Engineer: A loop tyrosine stands out at this site on a YqcC-like domain-containing protein from Pseudoalteromonas.

The target is: MNSELLIQLDELETCLKATGLWQDEPISAKALTSTEPFCCDTMTFAQWLQFVFLGKMRTMVESGEALPENMAIAPMAEMVLSEHLYFNAVHQCLKNLDNTIAKSA

The starting antibody Fv is: VH: QVQLVQSGAEVKKPGSSVKVSCKASGGNFRESAISWVRQAPGQGLEYLGYILASTGVANYNEKFKGRVTITADKSTSTAYMELSSLRSEDTAVYYCARLPYIPGSPDSYAAVWGQGTMVTVSS VL: DVVMTQSPLSLPVTLGQPASISCRSSQSLVNKYNPFSLNWFQQRPGQSPRRLIYKISNRDSGVPDRFSGSGSGTDFTLKISRVEAEDVGVYYCMQGKNNTATFGQGTKLEIK

Predicted starting complex, target first:
Amino acid sequence: MNSELLIQLDELETCLKATGLWQDEPISAKALTSTEPFCCDTMTFAQWLQFVFLGKMRTMVESGEALPENMAIAPMAEMVLSEHLYFNAVHQCLKNLDNTIAKSA
Amino acid sequence: QVQLVQSGAEVKKPGSSVKVSCKASGGNFRESAISWVRQAPGQGLEYLGYILASTGVANYNEKFKGRVTITADKSTSTAYMELSSLRSEDTAVYYCARLPYIPGSPDSYAAVWGQGTMVTVSS
Amino acid sequence: DVVMTQSPLSLPVTLGQPASISCRSSQSLVNKYNPFSLNWFQQRPGQSPRRLIYKISNRDSGVPDRFSGSGSGTDFTLKISRVEAEDVGVYYCMQGKNNTATFGQGTKLEIK
């Protein structure tokens, strides 16, 4: 389960790069101090996936921390990415993650 | 640097199928979305669909849903497009293309198109 | 279903003069998450298409700065500040959203 989740997180990173949702420029340290859901006041959902979600999830899995019980990141993609050319590919990656996290909680 | 090389021209009878290959070289196939576009003689460009090479997730233009299948083989860095139940109006040059979204990324590649594959459907 | 309408369909231009090609969509295309919101392609005679502009106004790698894109909402324009002989060909706008893409009919640019 933990190794499957790490594989899916790597697949998400690959998917974000392939679909134009990954950026090379760093995000500001101030943006990372947000307390809002998905850091929606300081960054886009794509930036949140890249700069917050992937790192936090990898750390939690590698440390053996309890995973969130009700993770739901695919619904956020439906709200903000539904018009993306490659939406189905990104959405499938996120649905797989949500399902795996739900089973592991 | 990145090249897409397609299979050769094909002549097909109505009702049959055609499978066109698109081999990528130079670049990161795993981090590619491969699109397929066709152009009938003297006509404009028409989008068929895409595949994300890493996951194999494909999606198709509704006009061709049910007749088109797009696949990828990571071990050979090759994408395929198969069109079934061919009709004379399917006569066209078929292109594969890789259209990266993030110019300037270390893993970004310039947009590149294959050379095209002429598919002729005639009785 | 997004329909892309280009004008003109035929564009004779004197060498060295500017050219302008219009593209109109049946739906608004502006979306910050979609780099394929509006693109421009060039197809020289006998060649595969080449991307010139992505995301409305960004030139692709290796595209001369005489090419520029602009627009918003449903109205978009490709401009060539000084037409050169190598610019002969057909130009297509393309929108990409909701897992598919749609091209305009094409504009044939010729030197008169």

Analyst: That is Tyr86, which lies against H:Ala33, H:Tyr50 and L:Phe36. H: and L: mark the heavy and light chains, each numbered sequentially, and unprefixed residues are the target's. All structures here are computed, so every effect on binding is a prediction rather than a measurement.

Engineer: What does H:A33D do in CDR-H1?

Analyst: It comes out behind the start in the prediction. Aspartate keeps alanine's packing against Tyr86 and adds a hydrogen bond to it, but the pose shifts and light-chain contacts with His84 disappear. A charge may be hard to accommodate here.

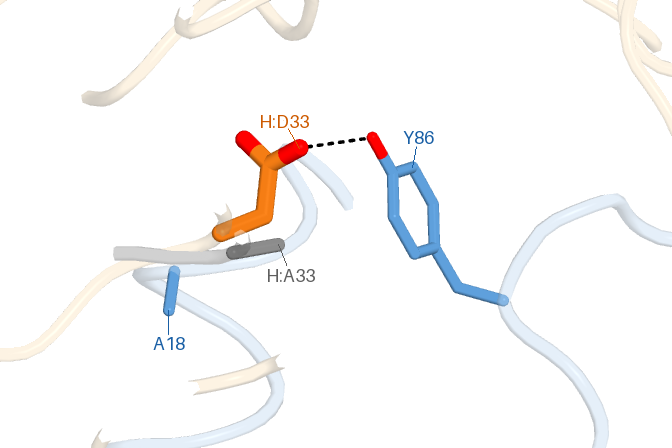
H:A33D beside Ala18 and Tyr86, with the old side chain gray, the new one orange and target residues blue. Only one of the repeated predictions is pictured each time, with dashes for its possible hydrogen bonds; some don't hold up in repeat predictions, and the text doesn't count them.

Engineer: And H:Y50N in CDR-H2?

Analyst: The modelled interface deteriorates sharply from the start. Asparagine still touches Tyr86, but probably cannot replace a broad aromatic face. Contacts with Lys17 and His84 also drop away.

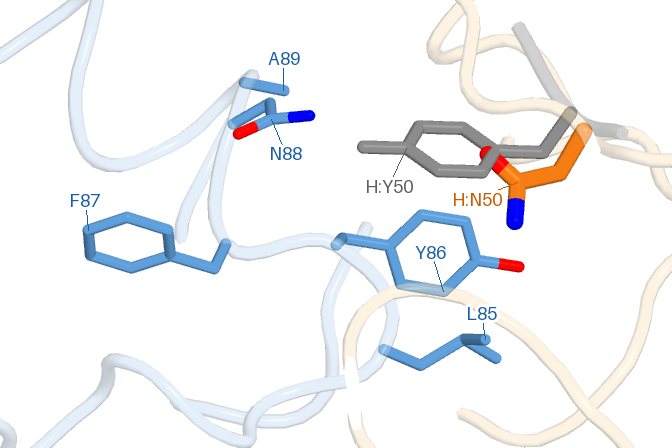
H:Y50N with target residues Leu85 through Ala89.

Engineer: What about H:S32G in CDR-H1?

Analyst: It is predicted to be very harmful. Both serine and glycine only graze Ala18, but CDR-L3 loses backbone hydrogen bonds from L:Asn98 to His84 and L:Asn99 to Leu85, with L:Gly96 taking over at Leu85. Glycine's flexibility may alter how the antibody sits.

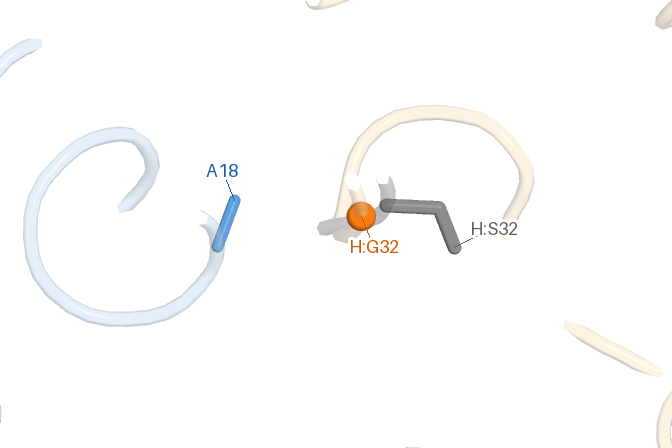
H:S32G next to Ala18.

Engineer: Suppose that side chain grows instead, with H:S32F?

Analyst: That falls behind the start in the prediction, though less than glycine does. The ring hardly engages Ala18, and the same backbone bonds go. Serine may suit the loop's shape better than either replacement.

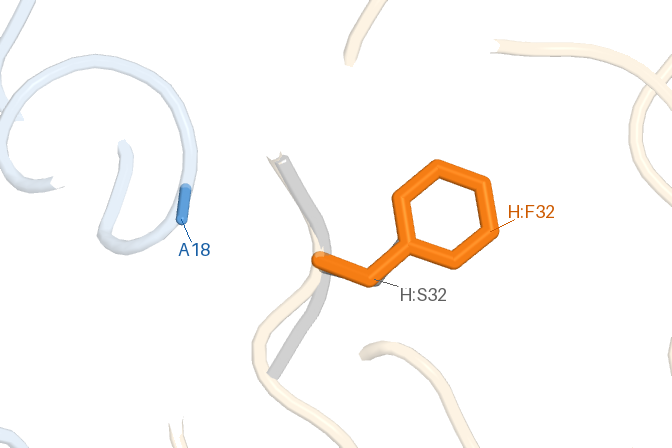
H:S32F next to Ala18.

Engineer: How does L:F36W fare in CDR-L1?

Analyst: The modelled interface deteriorates. Phenylalanine rests against Leu85 and Tyr86, whereas tryptophan finds no lasting contact, and CDR-L3's hydrogen bonds are disturbed. The larger ring probably does not fit.

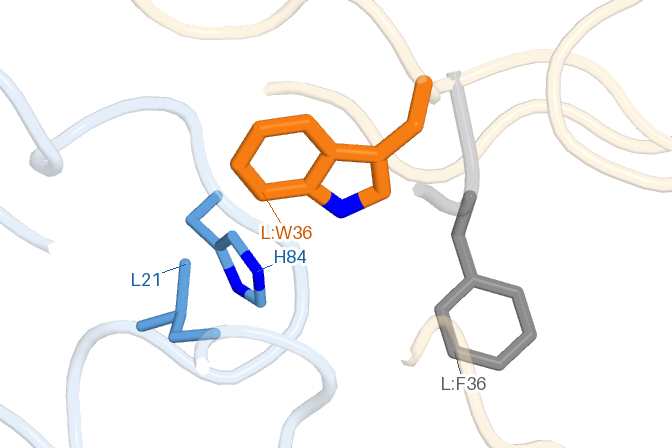
L:F36W with Leu21 and His84, the old binder overlaid on the new pose.

Engineer: Back in CDR-H2, what about H:Y50M?

Analyst: It is predicted to be very harmful. Flexible methionine replaces the ring lying against Tyr86, and no reliable arrangement of the complex emerges. Hydrophobicity alone seems insufficient.

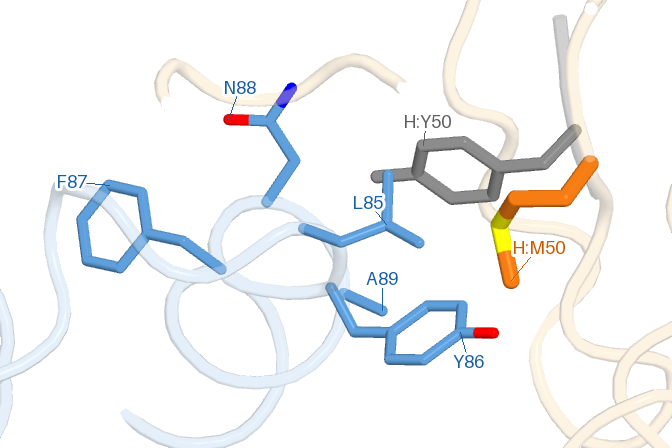
H:Y50M with Leu85 through Ala89.

Engineer: And H:Y50T?

Analyst: It lands far behind the start in the prediction, again with a placement too uncertain to read contacts from. Short, branched threonine joins asparagine and methionine in suggesting that Tyr86 favors an aromatic partner here.

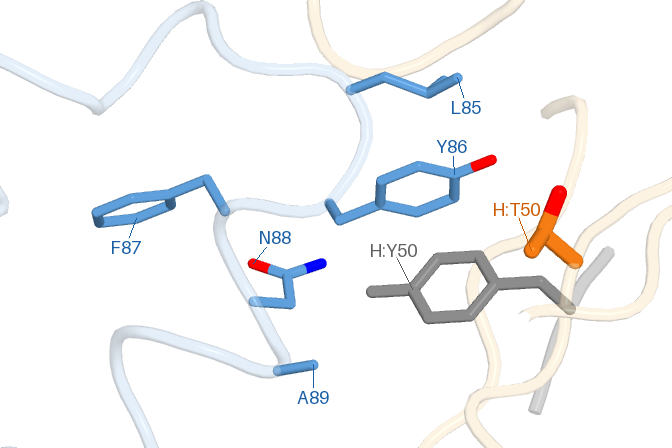
H:Y50T with Leu85 through Ala89.

Engineer: What happens with H:N59F, also in CDR-H2?

Analyst: It is predicted to be harmless, with no gain, so the starting design stays. A hydrogen bond to Asn88 gives way to packing against Asn88 and Ala89, while H:Val57 lets go of Ala89, apparently an even trade.

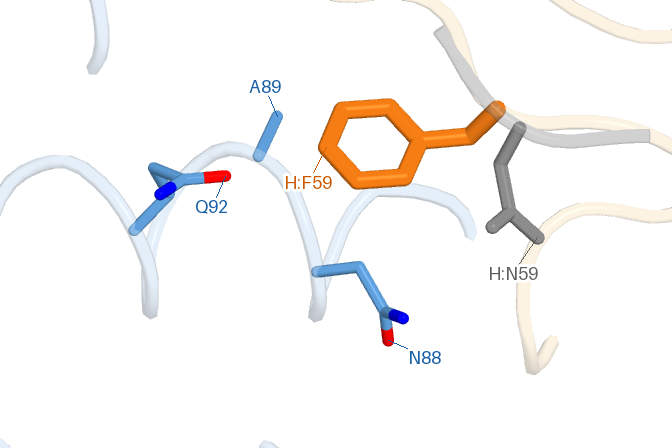
H:N59F near Asn88, Ala89 and Gln92.

Engineer: How about H:I102Y in CDR-H3?

Analyst: It draws level in the prediction and is not kept. Isoleucine contacts Trp22, while tyrosine leans on Lys17. L:Lys97 gains a salt bridge to Glu83, perhaps offset by lost backbone bonds to His84 and Leu85.

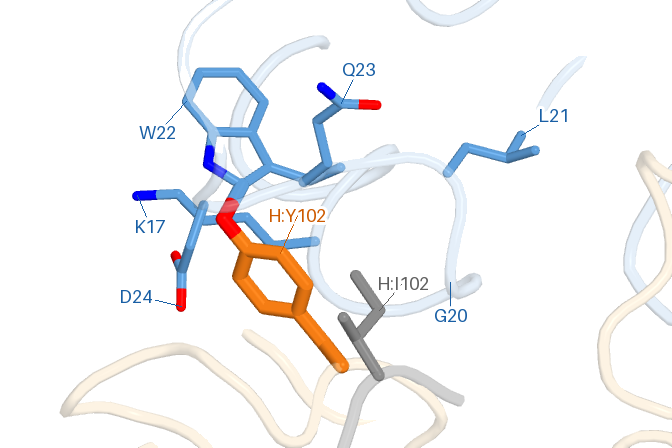
H:I102Y with Lys17 and Gly20 through Asp24.

Engineer: What does the charge reversal L:K32E do in CDR-L1?

Analyst: The modelled interface improves, making this the best design so far. Either side chain merely brushes Thr44, but L:Lys97 forms a salt bridge with Glu83, this time with no contacts lost. The benefit looks indirect, possibly from a changed local charge balance.

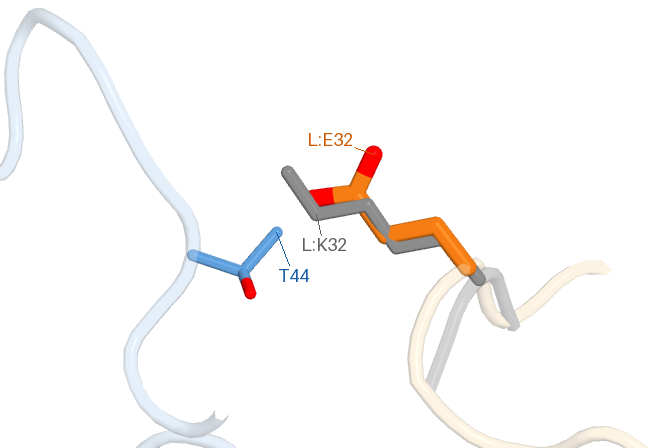
L:K32E beside Thr44.

Engineer: With that carried forward, what does H:T55I do in CDR-H2?

Analyst: The modelled interface is about as good as before, and the mutation is dropped. Threonine skims Cys93, whereas isoleucine settles against Glu11. Extra packing appears elsewhere at Thr14 and Lys17, without evident benefit.

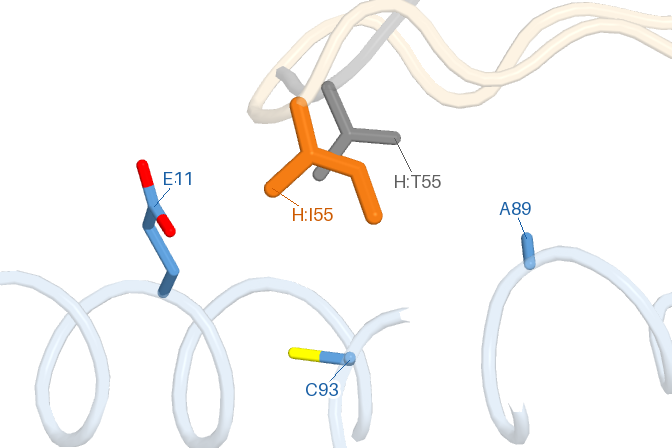
H:T55I among Glu11, Ala89 and Cys93.

Engineer: And H:A111Y in CDR-H3?

Analyst: It comes out ahead in the prediction and joins L:K32E in the best design so far. Alanine has no stable contact, but tyrosine reaches Tyr86 with a hydrogen bond. H:Ser35 also bonds to Tyr86, while Glu11 gains a salt bridge from H:Arg30 and a hydrogen bond from H:Ser54. The longer, hydroxyl-tipped side chain may help seat the heavy chain.

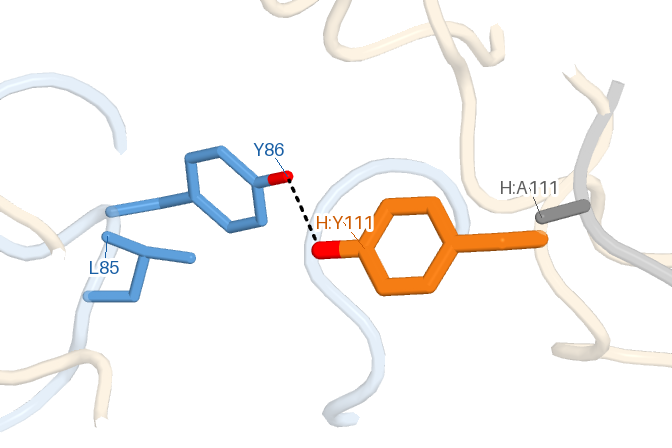
H:A111Y with Leu85 and Tyr86.

Engineer: What follows from adding L:S37F in CDR-L1?

Analyst: The modelled interface deteriorates greatly, so serine stays. Serine makes no persistent contact, while phenylalanine presses against His84 and Tyr86. The H:Ser35 bond and those new Glu11 interactions vanish, suggesting that the bulk displaces the heavy chain.

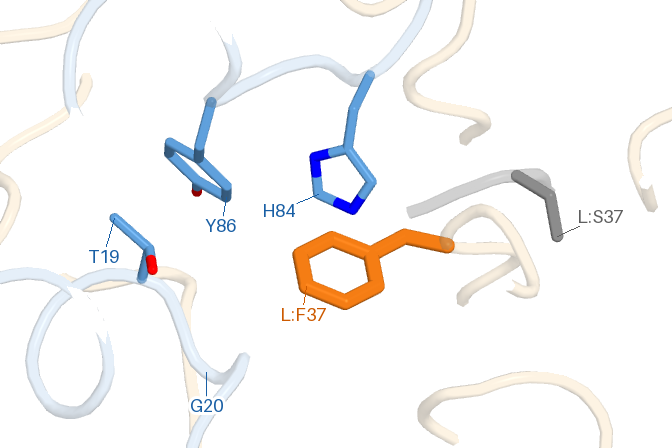
L:S37F with Thr19, Gly20, His84 and Tyr86.

Engineer: How does the L:V30D trial go, in the same loop?

Analyst: It ties with the best design so far in the prediction and is left out. Neither residue holds on to the target. Elsewhere, H:Leu99 meets Thr19, while H:Tyr101 stops packing against Asp24 and H:Ser35 loses its Tyr86 bond, which therefore seems dispensable.

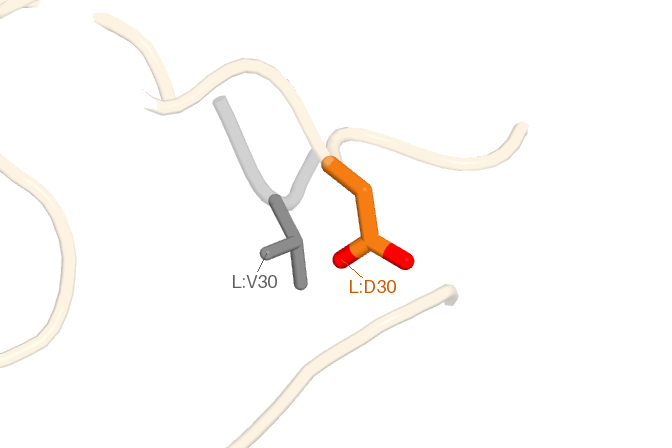
L:V30D, with no target residue near enough to draw.

Engineer: And H:P103H in CDR-H3?

Analyst: It is predicted to be neutral and is not adopted. Proline scarcely reaches Asp24, while histidine hydrogen-bonds to it. H:Tyr109 gains a bond to the Leu21 backbone, but H:Tyr101 loses one to Trp22, so the changes may cancel.

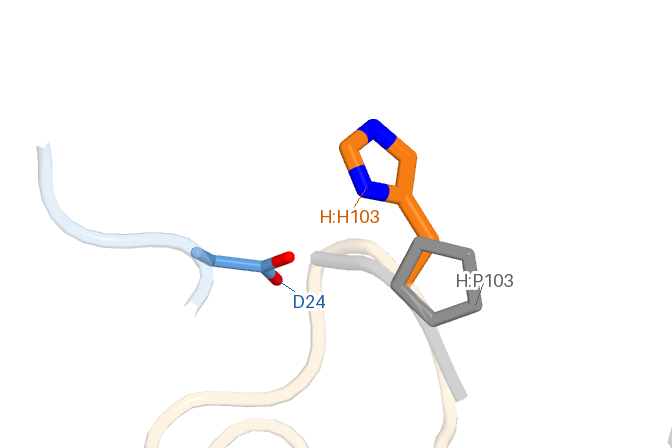
H:P103H beside Asp24.

Engineer: Which design is best overall?

Analyst: The one combining L:K32E and H:A111Y, far ahead of the start in the prediction: VH: QVQLVQSGAEVKKPGSSVKVSCKASGGNFRESAISWVRQAPGQGLEYLGYILASTGVANYNEKFKGRVTITADKSTSTAYMELSSLRSEDTAVYYCARLPYIPGSPDSYAYVWGQGTMVTVSS VL: DVVMTQSPLSLPVTLGQPASISCRSSQSLVNEYNPFSLNWFQQRPGQSPRRLIYKISNRDSGVPDRFSGSGSGTDFTLKISRVEAEDVGVYYCMQGKNNTATFGQGTKLEIK

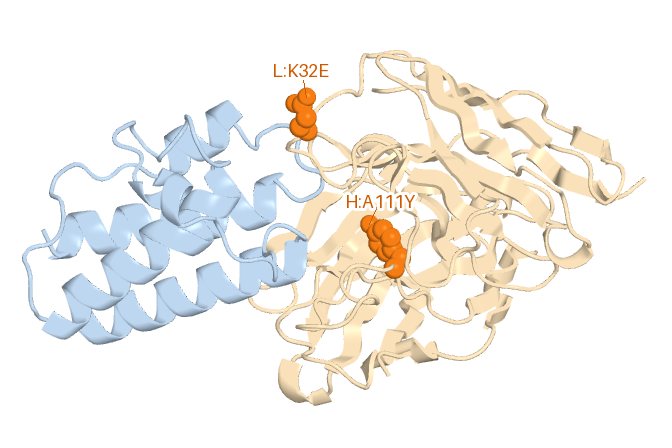
The final complex, target pale blue and binder pale orange, with the L:K32E and H:A111Y side chains as orange spheres.

Engineer: So what does this target want from a binder?

Analyst: The predictions favor surrounding Tyr86 with aromatic H:Tyr50 and L:Phe36, small H:Ala33 and hydrogen-bonding H:Tyr111. L:Asn98 and L:Asn99 hold the neighboring backbone between Glu83 and Asn88. On the helices, nonpolar H:Leu52 and H:Val57 cover Ala89, while H:Arg30 and H:Glu31 complement the charges of Glu11 and Lys17. H:Tyr101 and H:Tyr109 supply rings and hydrogen bonds around Trp22, and peripheral L:Glu32 is preferred to lysine.

They argue against removing the H:Tyr50 ring, putting aspartate at H:Ala33, swapping H:Ser32 for glycine or phenylalanine, and adding bulk at L:Phe36 or L:Ser37. A new contact has to be weighed against whatever it disturbs across the rest of the interface.